# Designing a minibinder against an Imm50 family immunity protein

The target was an Imm50 family immunity protein from Streptomyces, possibly a single domain of it.

Target sequence: MTTSSWRELLDDSGGIEKFYEFGPELSSCNLIYLHMDERGQSLTMSLEADEPFNLPRGGDFPEGCNIIAFHLSFFGIKDLEFNGWQSRPGKRVKIFKNHSDGSIYASITSCEEFVKFTADSVSVIYSQARRKAAE

The starting minibinder, 93 residues long: QKFKNPKARARVLKTPKREVLVVIYGNMIFIRVRDLKDDETFGSFFFFSDRNIEDLKEPLKEFLKQIFPDDDDDDELDELLEFLEEFLEEFFQ

Here is the predicted structure of the unmutated complex.
């Protein structure tokens, strides 16, 4: 099993490798919120991964945790398209590198709605194990 | 079919150093900060996937902590955090 291809695009992995040797699949992560701040022309996605941890045996692992919360931050935003945002779960996140110019293409999709943009770079700015109650 | 415009709710807190406007519109939150010393203003937008109040509180508090670096003899951050929490709880009850 190789590293997830989206993680190869990161300028900074933000410590997510401490919880996952490979993965998580970005499209299966839960998007909690999108944050845009005028000062930095940046866009941050707050995500939660609930795939089982795959740390090596004997690694330091927070007891009782069931998710990894992390932020995926994009810098140098261009060509932002924003078409609808309803309060519902199931928004899917994808990123890939545009080989023609090296930029990062990103999308959030749910049914007919989407947010799409390009960015100069992307990083995970932190990651943290958490215990999230069921329901 | 009845069409309804969602209503925005807004509150303003003014401290000696800053004026903070918080607008909540559905699952979208806009925060505008105006520095009273130099009148510089900026805005920040949060778009939440769900209206779980617990998911809203932490990111908004962290945002305020980033904006307002600690001042040892000033309770401005504490006042802003209390204001935000009260507004969120009032809105999402």
């Amino acid at each position: 099993m190789t590293t997830s291809s989206w993680r190869e695009l990161l300028d900074d992995s933000g410590g997510i490798e401490k919880f996952y040797e490979f993965g998580p699949e970005l499209s299966s992560c839960n998007l909690i919120y999108l944050h845009m701040d005028e000062r930095g022309q940046s866009l941050t996605m707050s995500l939660e991964a609930d795939e089982p941890f795959n740390l090596p045996r004997g690694g330091d692992f927070p007891e009782g945790c069931n998710i990894i919360a992390f932020h995926l931050s994009f810098f140098g935003i261009k060509d932002l398209e924003f078409n609808g945002w309803q309060s519902r779960p199931g928004k899917r996140v994808k990123i890939f590198k545009n080989h023609s110019d090296g930029s990062i293409y990103a999308s959030i999709t749910s049914c007919e709605e989407f947010v799409k943009f390009t960015a100069d770079s992307v990083s995970v700015i932190y990651s943290q194990a958490r215990r999230k109650a069921a329901e | 079919q009845k069409f309804k415009n969602p209503k925005a709710r807004a509150r303003v807190l003014k401290t000696p150093k800053r004026e903070v406007l918080v607008v909540i519109y559905g699952n979208m939150i806009f925060i505008r900060v105006r520095d009273l010393k130099d009148d510089e203003t900026f805005g920040s937008f949060f778009f939440f996937s769900d209206r779980n109040i617990e998911d809203l509180k932490e990111p908004l508090k962290e945002f305020l902590k980033q904006i307002f670096p600690d001042d040892d003899d000033d309770d401005e951050l504490d006042e802003l955090l209390e204001f935000l929490e009260e507004f969120l709880e009032e809105f999402f009850q």

The site centred on an exposed target strand, L31 to D37, and the loops around target R39 and W85. The binder's fourth strand paired with this edge through backbone hydrogen bonds, while its first helix lay against target I32 and Y33. All structures and changes in binding were computed, not measured.

## 1. F42P + F45Y + F47Y + P59E

F42P + F45Y + F47Y + P59E gave a large predicted loss against the starting design. Binder F42, F45 and F47 had lined the pairing strand, and P59 had touched target Y33. No reliable pose emerged, so contacts cannot explain the result, though proline generally disrupts strands.

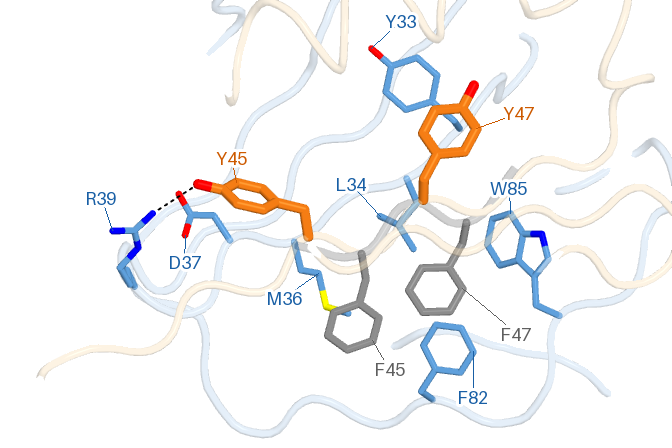
F47Y and F45Y near target L34, M36, F82 and W85, with old side chains gray, new ones orange and target residues blue. Here and below, any dashes link polar atoms that lie close in one sampled model; the text follows the consensus of the predictions, so the two can differ.

## 2. F63H

F63H was disfavored by the calculation. In the first helix, phenylalanine had only grazed the target, whereas histidine hydrogen-bonded to target Y33 and H35. However, binder S44 lost its bond to target D37, and binder P59 left target Y33. The new bonds apparently did not repay this rearrangement.

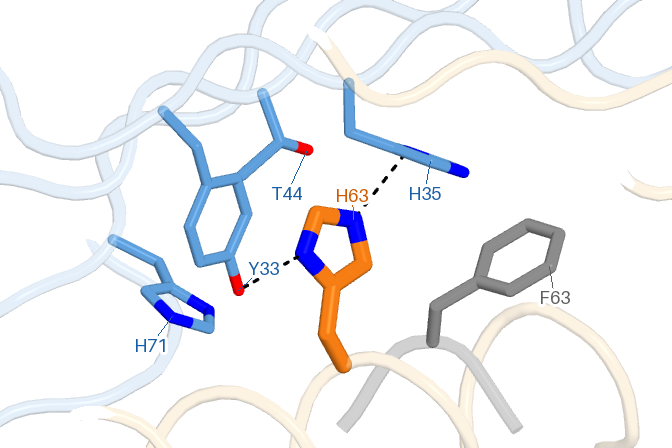
F63H near target Y33, H35, T44 and H71, with the old binder overlaid on the new pose.

## 3. N27M + S49P

N27M + S49P reduced predicted binding. Both changed binder loops: methionine gave up contact with target S87, and proline replaced serine's hydrogen bonds to target L31, I32 and R88 with packing alone. Proline has neither a hydroxyl nor a backbone NH, which may have contributed.

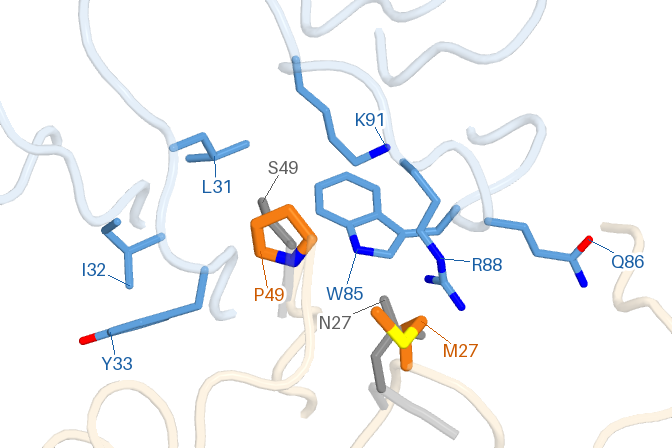
S49P and N27M near target L31, I32, W85, R88 and K91.

## 4. F42Q + F47I

F42Q + F47I brought a predicted loss. Glutamine no longer rested against target R39, and isoleucine kept the strand pairing but lost target M36. Removing either aromatic ring could have been responsible.

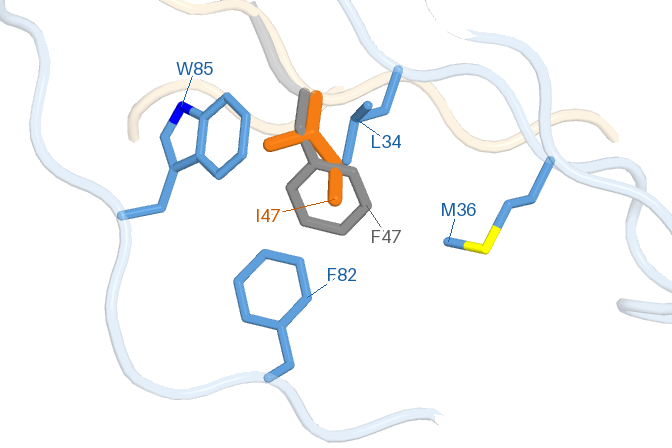
F47I among target L34, M36, F82 and W85.

## 5. N27F + F48W

The calculation disfavored N27F + F48W. Binder F27 added contact with target W85, while W48 exchanged packing against target Y33 for a hydrogen bond to target S87. These contacts do not clearly explain the loss.

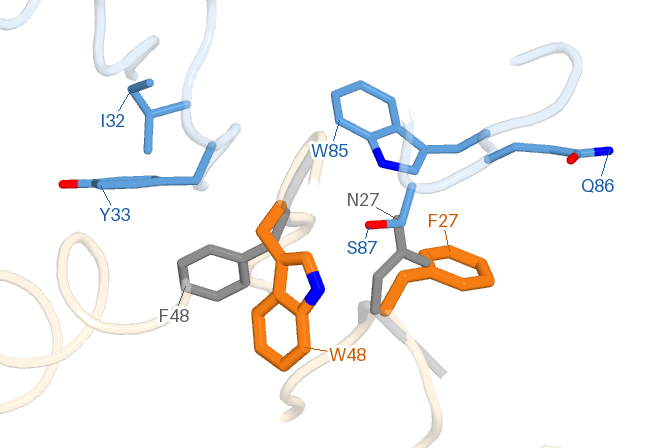
F48W and N27F near target Y33, W85 and S87.

## 6. F45Y + F46L + S49N + P59A

F45Y + F46L + S49N + P59A left predicted binding about unchanged. Binder N49 gained a hydrogen bond to target K91, and binder E62 engaged target Y33, H71 and R130. Meanwhile, binder positions 46 and 48 lost packing against target H35 and Y33, respectively. Gains and losses may have cancelled.

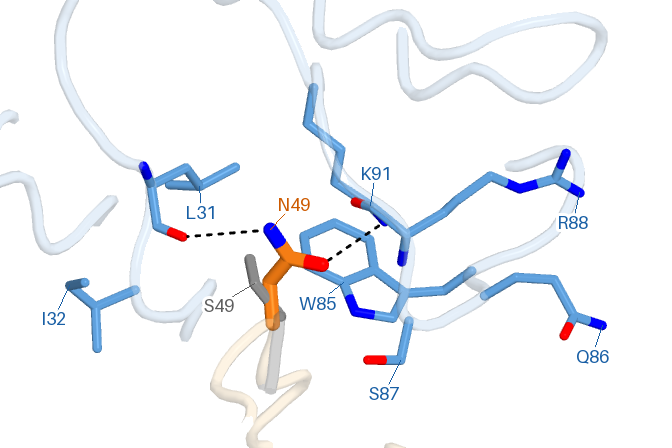
S49N near target L31, I32, R88 and K91.

## 7. D50Q + D55L

With D50Q + D55L, predicted binding was essentially unchanged, and the start remained the running best. Binder position 50 stayed peripheral. Leucine kept contact with target I32 and removed a negative charge near target E48, without evident benefit.

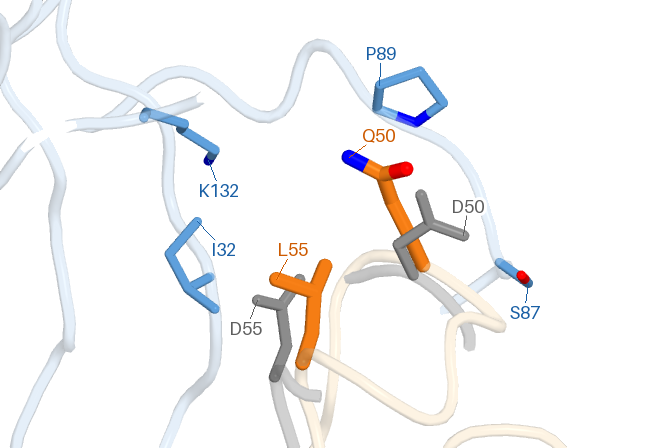
D55L and D50Q near target I32, S87, P89 and K132.

## 8. F45Y + D70Y

F45Y + D70Y gave a predicted gain and became the running best. Binder Y45 kept its backbone bond to target M36 and now also leaned against it, while Y70 made no lasting target contact. Binder E62 formed hydrogen bonds to target Y33 and H71 and a salt bridge with target R130. Y45 is a plausible contributor, but it was not isolated, and design 6 had included it without a gain.

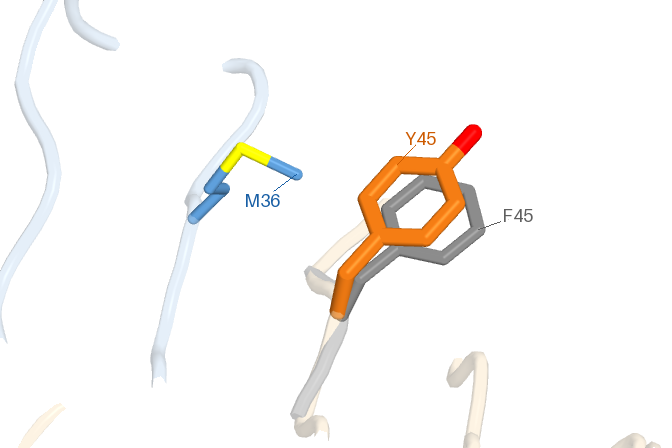
F45Y beside target M36.

## 9. F46I + F47L

F46I + F47L sharply reduced predicted binding. Isoleucine still touched target Y33, but leucine lost side-chain contact with target L34 and M36, and binder E62 lost its bonds to target Y33 and R130. As in design 4, a smaller aliphatic residue at binder position 47 may have filled the hydrophobic pocket poorly.

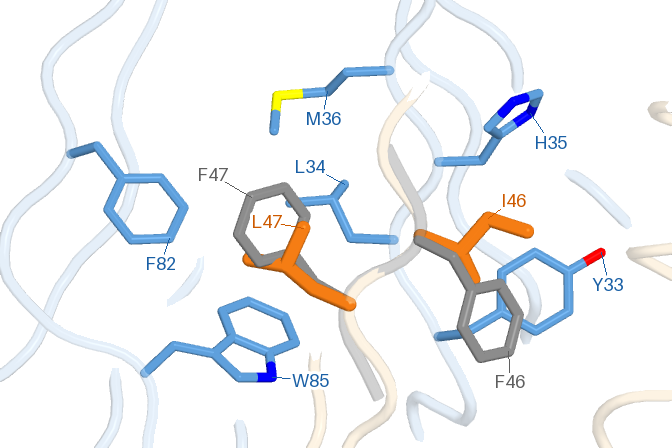
F47L and F46I near target Y33, L34, M36, F82 and W85.

## 10. F47Y + S49G + R51K + E58R

F47Y + S49G + R51K + E58R was strongly disfavored by the calculation. Tyrosine kept phenylalanine's contacts but brought a hydroxyl into nonpolar surroundings. Glycine lost the bond to target L31, lysine left target S87, and arginine placed a positive charge near target R130. Any of these could have been costly.

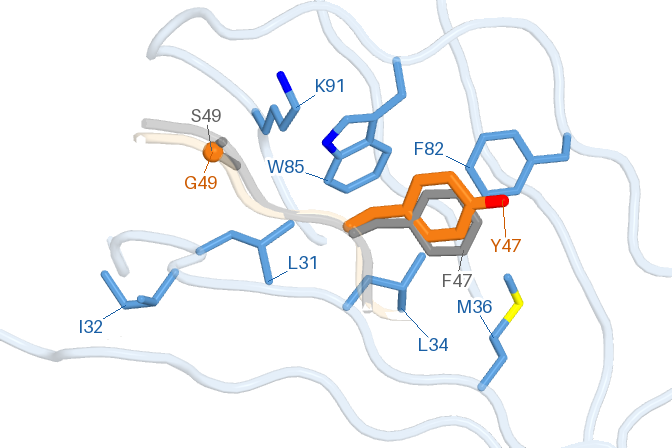
F47Y and S49G near target L31, L34, M36, F82 and W85.

## 11. S49N

S49N improved predicted binding and was carried forward. Like serine, asparagine bonded to the backbone of target L31, but it added hydrogen bonds to target W85 and K91. Its longer amide side chain probably bridged this polar corner better. Design 6 had contained the same substitution, but its companions there may have masked the benefit.

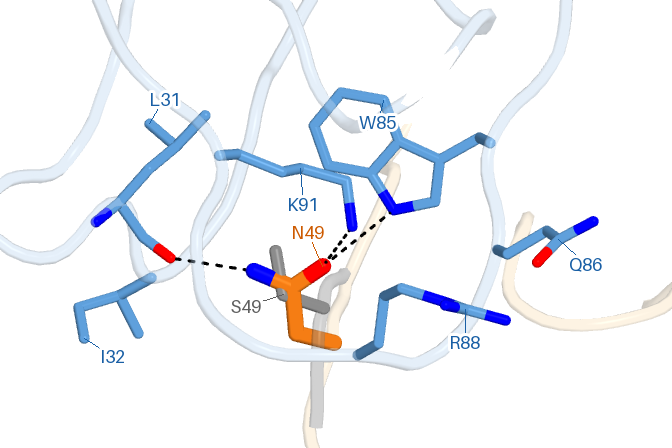
S49N near target L31, W85 and K91.

## 12. E62F + L77K

A large predicted loss followed E62F + L77K. Phenylalanine lay against target H71 and Y126 but could not reproduce glutamate's hydrogen bonds or its salt bridge with target R130. Binder position 77, in the second helix, had no consistent target contact, although lysine there might have disturbed the fold.

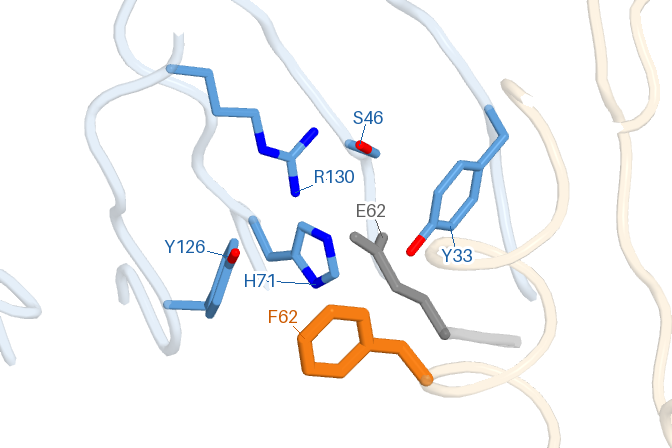
E62F near target Y33, H71, Y126 and R130.

## 13. K4G + D38T + F48V + P59A

K4G + D38T + F48V + P59A was favored by the calculation and became the running best. Binder positions 4 and 38 remained off the interface, V48 added a backbone hydrogen bond to target S87, and A59 retained contact with target Y33. The pose shifted, with binder N27 and N49 gaining bonds to the backbones of target W85 and I32, respectively. Valine suits strands and alanine suits helices, but no single substitution can take the credit.

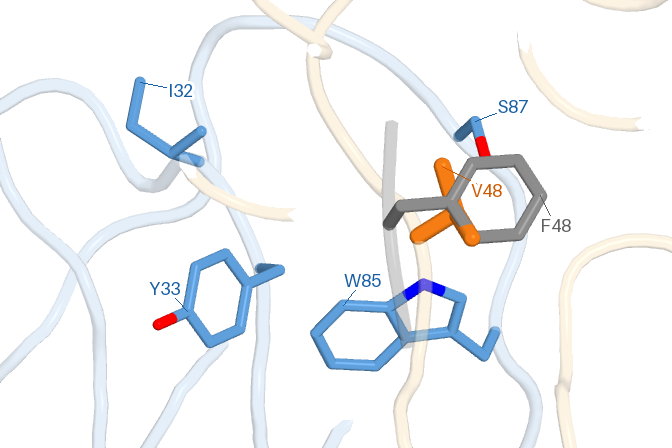
F48V near target I32, Y33, W85 and S87.

## 14. F42Q + N49T + N52H + I67T

Predicted binding fell steeply with F42Q + N49T + N52H + I67T. Binder Q42 lost contact with target R39, T49 kept several backbone interactions but not the hydrogen bond to target K91, and H52 lost asparagine's bond to target E48. Binder I67 had been marginal to the interface. The damage may have been cumulative.

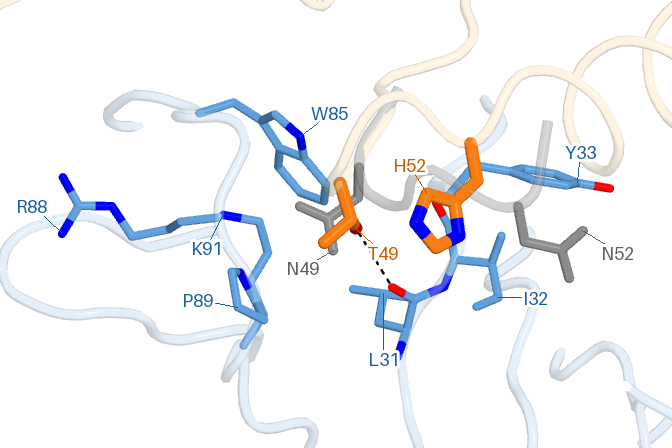
N49T and N52H near target L31, I32, R88 and K91.

## 15. G43N + D50S

The calculation strongly disfavored G43N + D50S. Asparagine added side-chain contacts with target E38, and serine preserved aspartate's contacts with target I32, though binder V48 lost its bond to target S87. The contacts explain little; perhaps the strand needed glycine's conformational freedom.

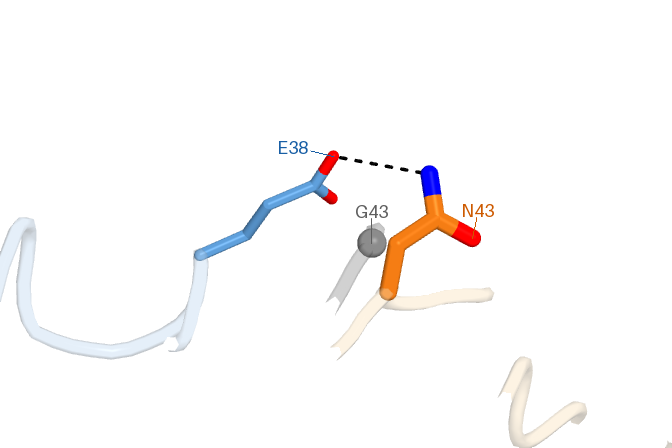
G43N beside target E38.

## 16. N27L + S44V

N27L + S44V produced a large predicted loss. Binder N27 had hydrogen-bonded to target W85 and S87, and S44 to target H35, M36 and D37. Their replacements offered only nonpolar contact, probably leaving polar target groups unsatisfied.

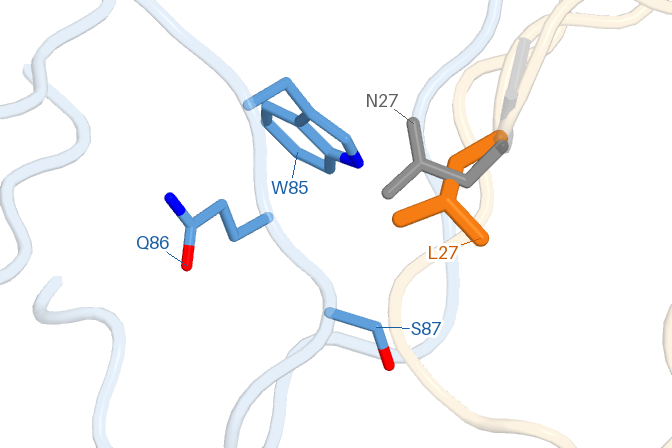
N27L near target W85, Q86 and S87.

## 17. A10E + S44V

A10E + S44V greatly reduced predicted binding. Valine touched target H35 but again removed serine's hydrogen bonds. Binder position 10, in the first strand, lay off the interface. The repeated loss points toward S44V, although glutamate could have affected the fold.

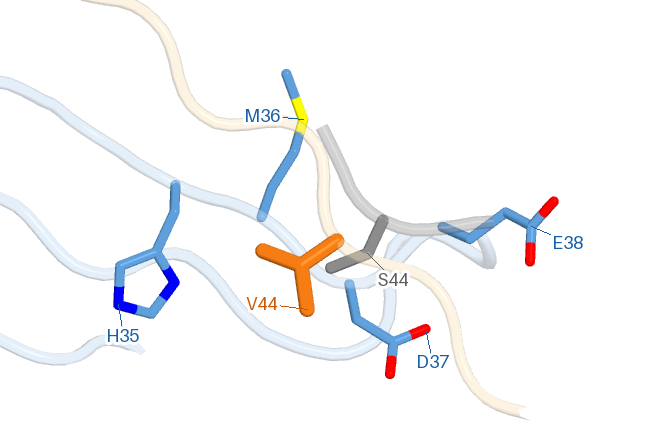
S44V near target H35, M36, D37 and E38.

## 18. G43N + F46L

G43N + F46L led to a large predicted loss. Asparagine contacted target E38 but lost glycine's backbone pairing with it, while leucine kept contact with target H35 and added Y33. Binder S44 also lost its bond to target D37. Together with design 15, this suggests that a side chain at binder position 43 was poorly tolerated.

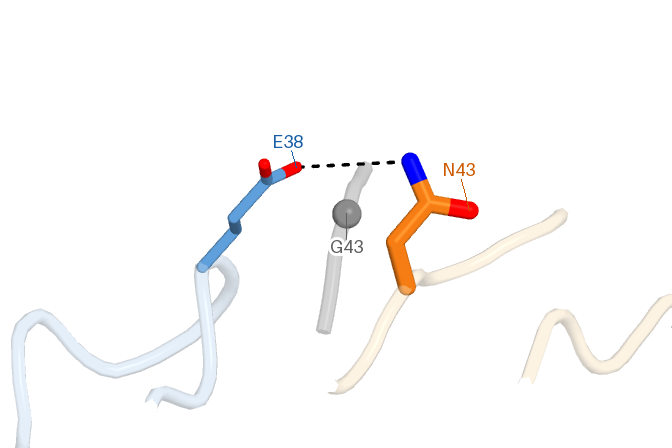
G43N next to target E38.

## What the predictions favored

The overall best was design 13, a large predicted gain over the start. It carried K4G + D38T + F45Y + F48V + S49N + P59A + D70Y.

Final sequence: QKFGNPKARARVLKTPKREVLVVIYGNMIFIRVRDLKTDETFGSYFFVNDRNIEDLKEALKEFLKQIFPYDDDDDELDELLEFLEEFLEEFFQ

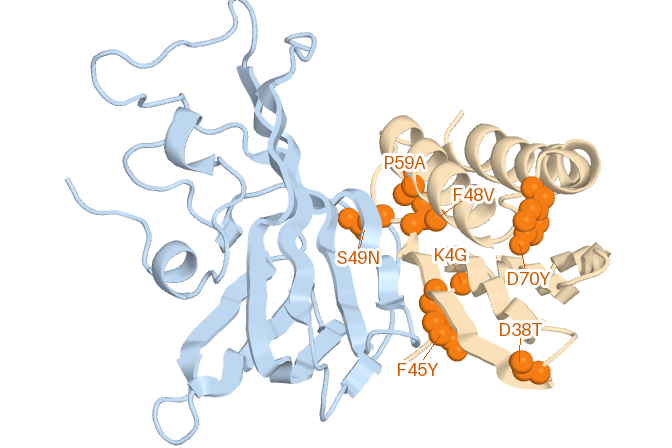
The final complex, with the target pale blue, the binder pale orange and side chains that differ from the start as orange spheres.

The predictions favored a binder strand paired along the target's exposed edge, with side chains matched to their surroundings. Binder F47 filled the pocket of target L34, M36, F82 and W85, while the aromatic F42 and Y45 covered target R39 and M36. Binder G43 allowed backbone pairing with target E38, and the small, polar S44 bonded to target H35 and D37.

Beyond the strand, the calculation favored asparagine at binder position 49, bridging target L31 and K91. This was the only gain traced to a single substitution. Polar binder N27 and the compact V48 and A59 also belonged to the favored arrangement.

The changes to avoid, mostly inferred from combined substitutions, were replacing binder F42 or F47, enlarging G43, making N27, S44 or E62 nonpolar, placing histidine at position 63, and putting proline in or beside the pairing strand.